# Variants of a minibinder against a transglycosylase SLT domain

The target is a bacterial transglycosylase SLT domain-containing protein.

Target sequence: MNTHRDFSRSGAVSARWRLCALVLGCVAWTSANADCFDKAAAWQHVNPFVLRAIAWQESHYHGDARNLNTNGSVDYGLMQINTVHLPALSRYGIGKDALMSPCKNVYIAAWLLRQQINTYGNTWTAVGSYHSATPALRDQYAHQIEGILRRWHVLRPEGDKTTGGQRSEVAIKDASNVR

Starting binder sequence: MEEQFRKLREHFAGKSPEAEAAVRRLEEKFAAGTLGDEDKEDFEVLARGPQSIGARRALRELWEAYQEYYARQ

Computed backbone of the complex, before any changes:
């Protein structure tokens, strides 16, 4: 009856729940004002620094960028999403207008990157495959993204495991260790 | 350019000493007309972290102005 009921889990849970609600409320409030990269990354379980690096490489954050390719397709927006993806997107009710919306463009890019990661694992091959299936262009792109991430100081120090098939693992620092 | 630098100063104030310094350096070099290839690094510092929609637009507009400076020589 005495001590364990006085310190019962209902009381402790209630106190921790209120404290967690306050902390989550503060974090949720700042997260509600965070950019779309953080939200899209959380949605698709991809790294937000990778999404930001792709946006910087692809458009330097120009949400209205448009690039016509020689085959008649167009790359749209912040993440330069190609119109080849429109048929697949249409099955989810997503059309070309979403490609011109900066936040929606980032969400779509996160979904596309997740598909590459599902195919190739958490590897630089997956990152490069976002841009091109052609090995030379794929690998060049992966190097460009890796370079940005390295200059941002967000890559974990690599061991001697940089070899393997095409690319080594993409090893990003814990978000708590990056400002 | 004043409005863009104001938005970036406000956005990064108290959050990142590296970003604050990058904004100051870019603002000084824009005003003095002394931009060079090395200034790309400061844009990368600003591009790394979270940005509000307004801060992202300001960064994009400054990047465009930087590129136009290079096109003129």
């Amino acid at each position: 009856m005495n001590t364990h009921r006085d310190f019962s889990r209902s009381g402790a849970v209630s106190a921790r729940w209120r404290l967690c609600a306050l902390v989550l409320g503060c974090v949720a409030w700042t997260s509600a004002n965070a950019d779309c990269f953080d939200k899209a990354a959380a949605w698709q379980h991809v790294n937000p620094f990778v999404l930001r690096a792709i946006a910087w490489q692809e458009s330097h954050y120009h949400g209205d960028a448009r690039n016509l390719n020689t085959n008649g397709s167009v790359d749209y927006g912040l993440m330069q999403i190609n119109t080849v993806h429109l048929p697949a997107l249409s099955r989810y009710g997503i059309g070309k207008d979403a490609l011109m919306s900066p936040c929606k463009n980032v969400y779509i890019a996160a979904w596309l990157l997740r598909q590459q990661i599902n195919t190739y694992g958490n590897t630089w091959t997956a990152v490069g495959s976002y841009h091109s299936a052609t090995p030379a262009l794929r690998d060049q792109y992966a190097h460009q993204i890796e370079g940005i991430l390295r200059r941002w100081h967000v890559l974990r120090p690599e061991g001697d495991k940089t070899t393997g098939g095409q690319r080594s693992e993409v090893a990003i620092k814990d978000a708590s260790n990056v400002r | 350019m004043e409005e863009q630098f104001r938005k970036l100063r406000e956005h990064f104030a108290g959050k990142s000493p590296e970003a604050e310094a990058a904004v100051r350096r870019l603002e000084e070099k824009f005003a003095a007309g002394t931009l060079g290839d090395e200034d790309k690094e400061d844009f990368e510092v600003l591009a790394r972290g979270p940005q509000s929609i307004g801060a992202r637009r300001a960064l994009r507009e400054l990047w465009e102005a930087y590129q136009e400076y290079y096109a003129r020589q």

Nothing here rests on measurement: all structures and effects on binding are computed predictions.

## Binder helix 2 and positions on helices 3 and 4

The first variant, P17D+W63Q, changes Pro17 in binder helix 2 and Trp63 in helix 4. Neither has assignable contacts, since the starting design cannot be placed reliably on the target. What the pair does to predicted binding is weaken it. The variant is no easier to place, so contacts offer no explanation, and the starting design remains the current lead.

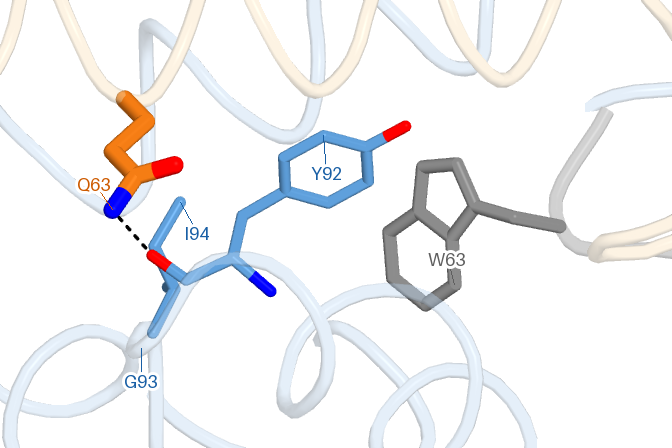
W63Q near target Tyr92, Gly93 and Ile94, with the old binder laid onto the new pose, the old side chain gray, the new one orange and target residues blue. These views use one predicted model apiece and draw its polar contacts as dashes; only those that persist from model to model count as bonds in the text.

E18H puts histidine in place of Glu18 in binder helix 2, whose partners are likewise unknown. For this mutation, the model expects binding to fall. No dependable pose emerges to show why.

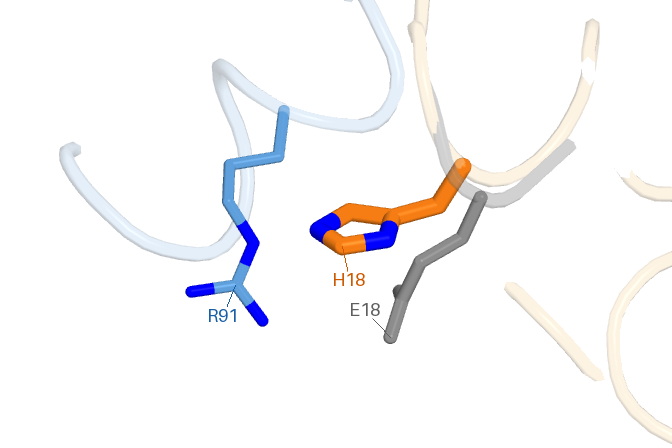
E18H near target Arg91, with the old binder laid onto the new pose.

E18A+R48E trims the same glutamate and reverses the charge of Arg48 in binder helix 3, also without defined contacts. For binding to the target, the combination is predicted to be harmful. Its placement is uncertain, and the two effects cannot be separated.

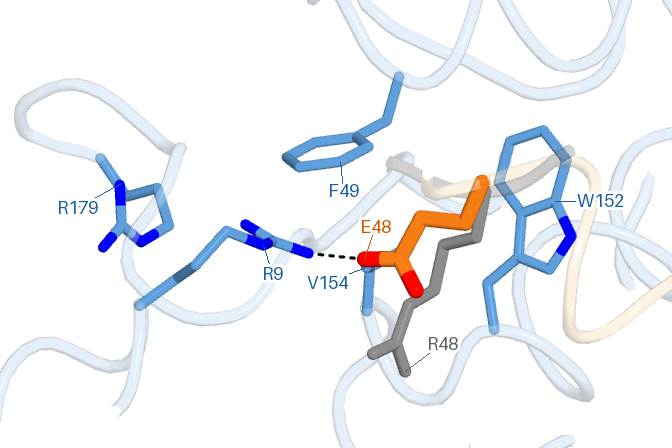
R48E with target Phe49, Trp152, Val154 and Arg179.

R60T+E64Y exchanges two charged residues of binder helix 4, neither with known partners, for neutral ones. As the model sees it, this is a large gain for binding. A defined complex appears, in which binder Thr60 hydrogen-bonds to the backbone of target His60 and Tyr61 and rests against Tyr61 and His62. Binder Tyr64 lies on target His62 and hydrogen-bonds to it. A short hydroxyl-bearing side chain plausibly lets the helix approach the target backbone, while an aromatic ring covers the histidine. The pair is carried forward in the current lead.

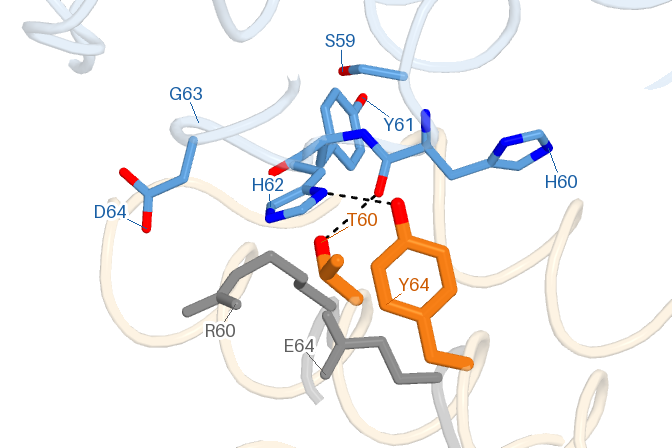
R60T+E64Y along the target stretch from Ser59 to Asp64.

## The contacts at target Arg151 and His60

E44M+T60R alters Glu44 in binder helix 3, which lies against target Arg151 in a salt bridge, and removes the backbone-bonding hydroxyl of binder Thr60. The predicted direction for binding is steeply downward. Met44 touches target Ile148 and keeps a backbone hydrogen bond to Trp152, while binder Glu18 takes up a bridge to target Arg151. Binder Arg60 contacts only target His62. Losing the threonine's hydrogen bonds probably contributes, though neither mutation is tested alone.

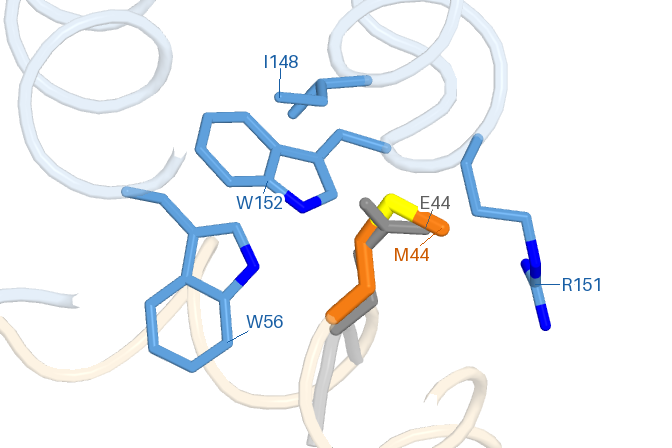
E44M among target Trp56, Ile148, Arg151 and Trp152.

E44Q+W63M neutralizes the binder's partner for target Arg151 and replaces binder Trp63, which sits against target Trp56 and His60. Carrying both mutations, the binder is expected to attach far less firmly. It no longer has a reliable pose, perhaps because a charge pair and a broad aromatic contact disappear together.

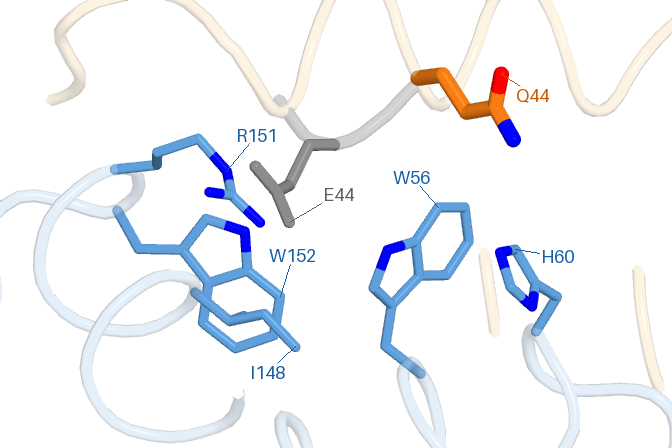
E44Q with target Trp56, His60, Ile148, Arg151 and Trp152.

## The binder loop and its flanking helices

P50I changes Pro50, a residue touching target Tyr61 from the loop between binder helices 3 and 4. What it does to modelled binding is strengthen it. Ile50 keeps that contact and adds a backbone hydrogen bond to target Arg52. Binder Gln51 now bonds backbone to backbone with target Asp35, and binder Glu44 and Ala47 gain packing against target Trp152 and Tyr61, respectively, although binder Arg56 leaves target Phe37. Removing the proline ring may let the loop settle more favorably. This variant becomes the current lead.

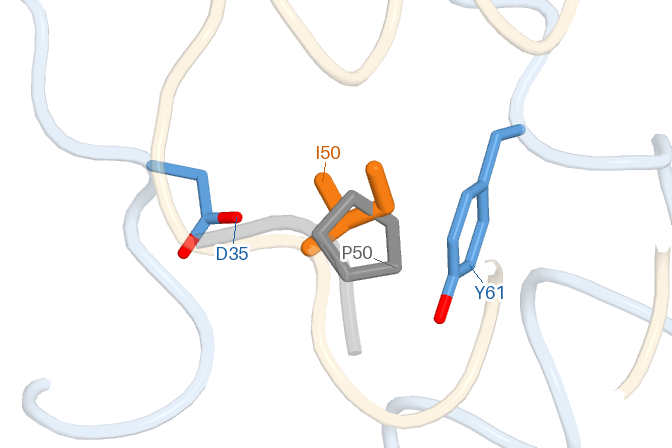
P50I beside target Asp35 and Tyr61.

I53T+R56H modifies the beginning of binder helix 4. Ile53 contacts target Asn33 and Ala34, with a backbone hydrogen bond to the former, while Arg56 touches target Tyr61 and Leu78 and bonds to the Tyr61 backbone. For this pair, the model expects binding to fall sharply. The binder cannot be positioned with confidence, possibly because histidine lacks arginine's reach and dependable charge.

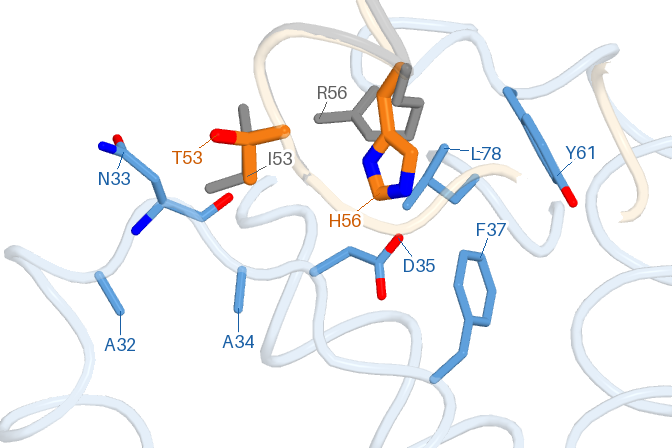
I53T+R56H laid onto the earlier design's pose, near target Asn33, Ala34, Asp35, Tyr61 and Leu78.

In R48V+W63Y, the outgoing binder Arg48 lies on target Phe49 and Trp152 and hydrogen-bonds to the backbone of Trp152 and Val178. Binder Trp63 covers target Trp56 and His60. For predicted binding, the change is harmful. Val48 and Tyr63 retain the same packing partners, but the arginine's hydrogen bonds vanish, as does the bond from binder Thr60 to target His60. Smaller side chains apparently do not make up the difference, even with a new hydrogen bond from binder Glu44 to target Trp56.

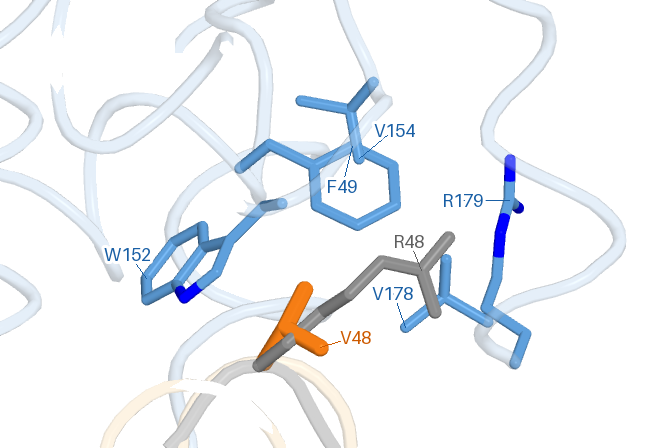
R48V with target Phe49, Trp152, Val154 and Val178.

R56N+Y64D replaces the helix 4 arginine that touches target Tyr61 and Leu78 and the tyrosine that holds target His62. In the model's view, this is a large loss for binding. The pose shifts: binder Asn56 meets target Asn67 and the Leu68 backbone, and binder Asp64 forms a salt bridge with target Arg66 and a hydrogen bond with Tyr76. These seem a poor trade for contacts lost at target His60, Tyr61, His62 and Arg151.

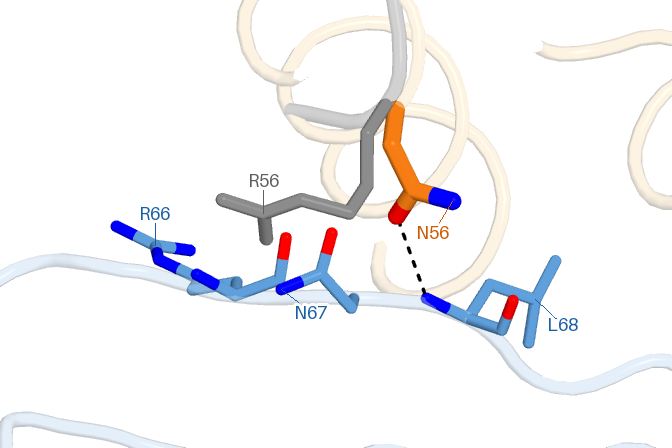
R56N near target Arg66, Asn67 and Leu68, with the old binder laid onto the new pose.

I50D+Q51N changes the binder loop, where Ile50 touches target Tyr61 and the backbone bonds to target Arg52 and Asp35. The computed direction for binding is strongly downward. No trustworthy pose remains. Aspartate may be a poor partner for the tyrosine ring and may be repelled by target Asp35, though Q51N could also contribute.

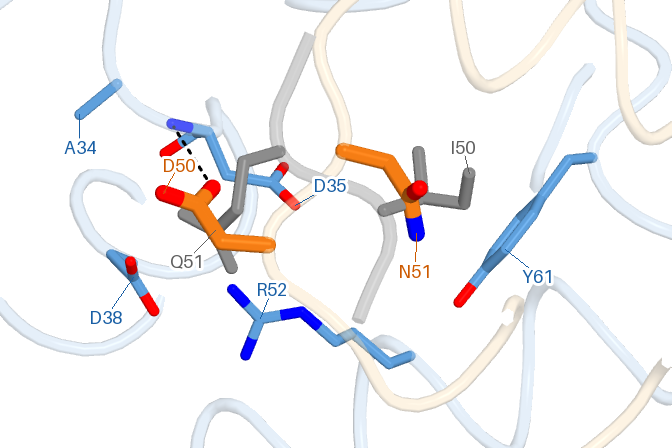
I50D+Q51N with target Asp35, Asp38, Arg52 and Tyr61.

E44M+T60Q again replaces the binder glutamate paired with target Arg151 and the threonine bonded to the backbone of target His60 and Tyr61. Carrying these mutations, the binder is predicted to attach less firmly. Met44 spreads across target Trp56, Ile148, Arg151 and Trp152, and binder Glu18 and Glu41 bridge to that arginine. Binder Gln60 keeps the threonine's packing without its hydrogen bonds, and binder Arg56 and Tyr64 lose their bonds to target Tyr61 and His62. Extra nonpolar contact seems unable to replace this polar network.

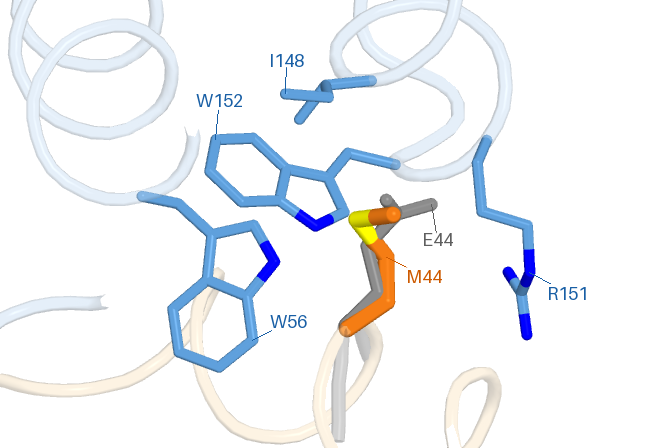
E44M against target Trp56, Ile148, Arg151 and Trp152.

I53R+W63E introduces charges at binder Ile53, beside target Asn33 and Ala34, and at binder Trp63, against target Trp56 and His60. What this does to predicted binding is weaken it greatly. The complex becomes too uncertain to read, but a carboxylate is probably ill suited to the surface that the indole covers.

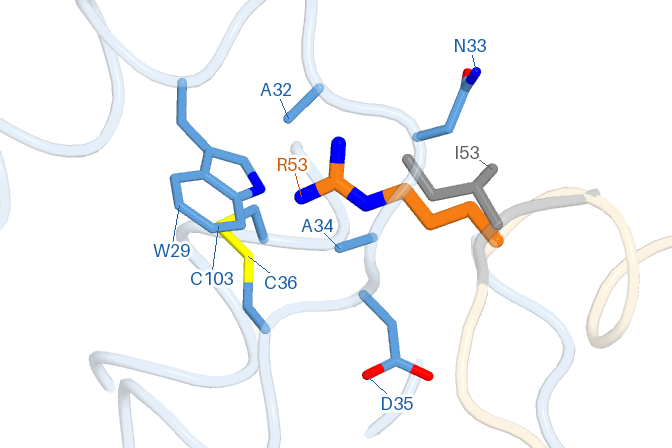
I53R laid onto the earlier design's pose, near target Asn33, Ala34, Asp35 and Cys103.

I50M+I53V substitutes other nonpolar residues for binder Ile50, on target Tyr61, and binder Ile53, on target Asn33 and Ala34. For this pair, the model expects binding to rise. Met50 preserves the Tyr61 contact and the backbone bond to target Arg52, while Val53 only grazes target Cys103. Binder Arg56 regains target Phe37 but loses Leu78 and its bond to Tyr61, and it approaches the like-charged Arg52. The bond from binder Gln51 to target Asp35 also goes. These contacts do not readily explain the gain, but the variant becomes the current lead.

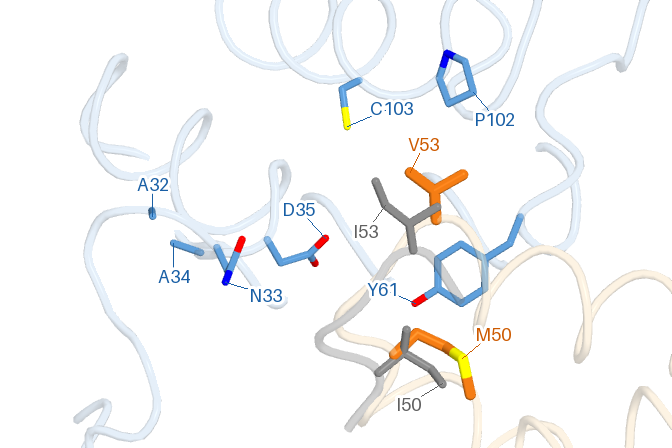
I50M+I53V with target Asn33, Ala34, Tyr61 and Cys103.

R48A+W63F shortens binder Arg48, which spans target Phe49 and Trp152, and shrinks the ring facing target Trp56 and His60. For binding, the pair is predicted to be very harmful. No reliable placement survives, plausibly because two aromatic patches on the target lose coverage at once.

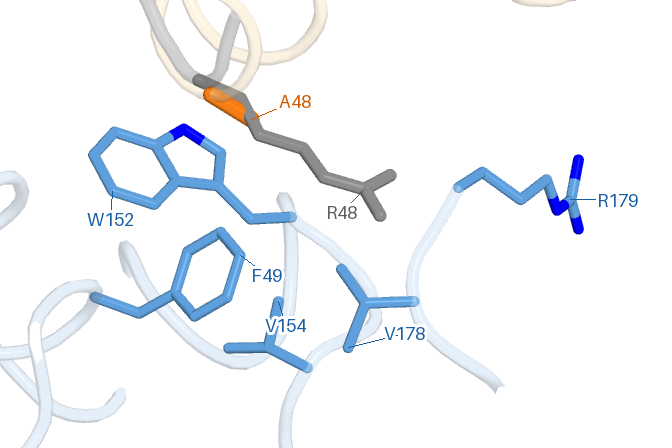
R48A with target Phe49, Trp152, Val154 and Val178.

## The assembled interface

The best design in the series carries P50M+I53V+R60T+E64Y relative to the start. It is predicted to bind far better, with a confidently modelled interface.

Final sequence: MEEQFRKLREHFAGKSPEAEAAVRRLEEKFAAGTLGDEDKEDFEVLARGMQSVGARRALTELWYAYQEYYARQ

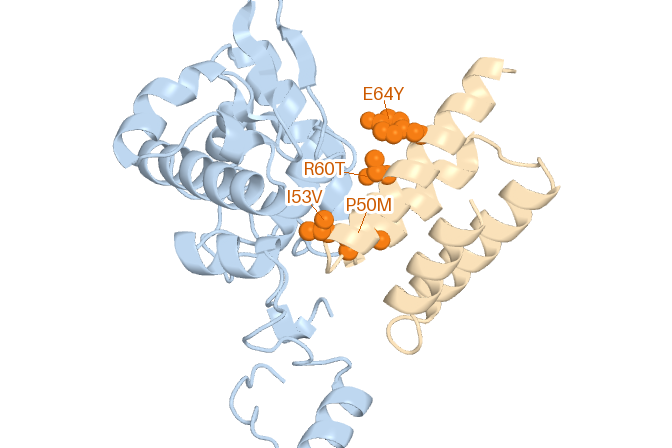
The whole final complex, with the target pale blue, the binder pale orange and side chains that differ from the start as orange spheres.

The predictions favor a binder that combines hydrogen bonds to the target backbone with coverage of its aromatic rings. Along target His60 to His62, they favor a small hydroxyl-bearing residue at binder position 60 together with a hydrogen-bonding aromatic at 64. Target Trp56 is covered by binder Phe43, Ala47, Leu59 and a large ring, Trp63. Beside target Tyr61, binder position 50 does best with a nonpolar side chain other than proline.

Charged binder residues appear useful where they also pack: Glu44 on target Arg151, Arg48 on target Phe49 and Trp152, and Arg56 on target Phe37 and Tyr61, with a salt bridge to Asp35. The predictions disfavor long side chains at binder position 60, shorter ones at 48, 56 and 63, acids at 50 and 64, polar residues at 53 and loss of the charge at 44. Most of these preferences come from paired mutations, so they are firmer for the combinations than for any single position.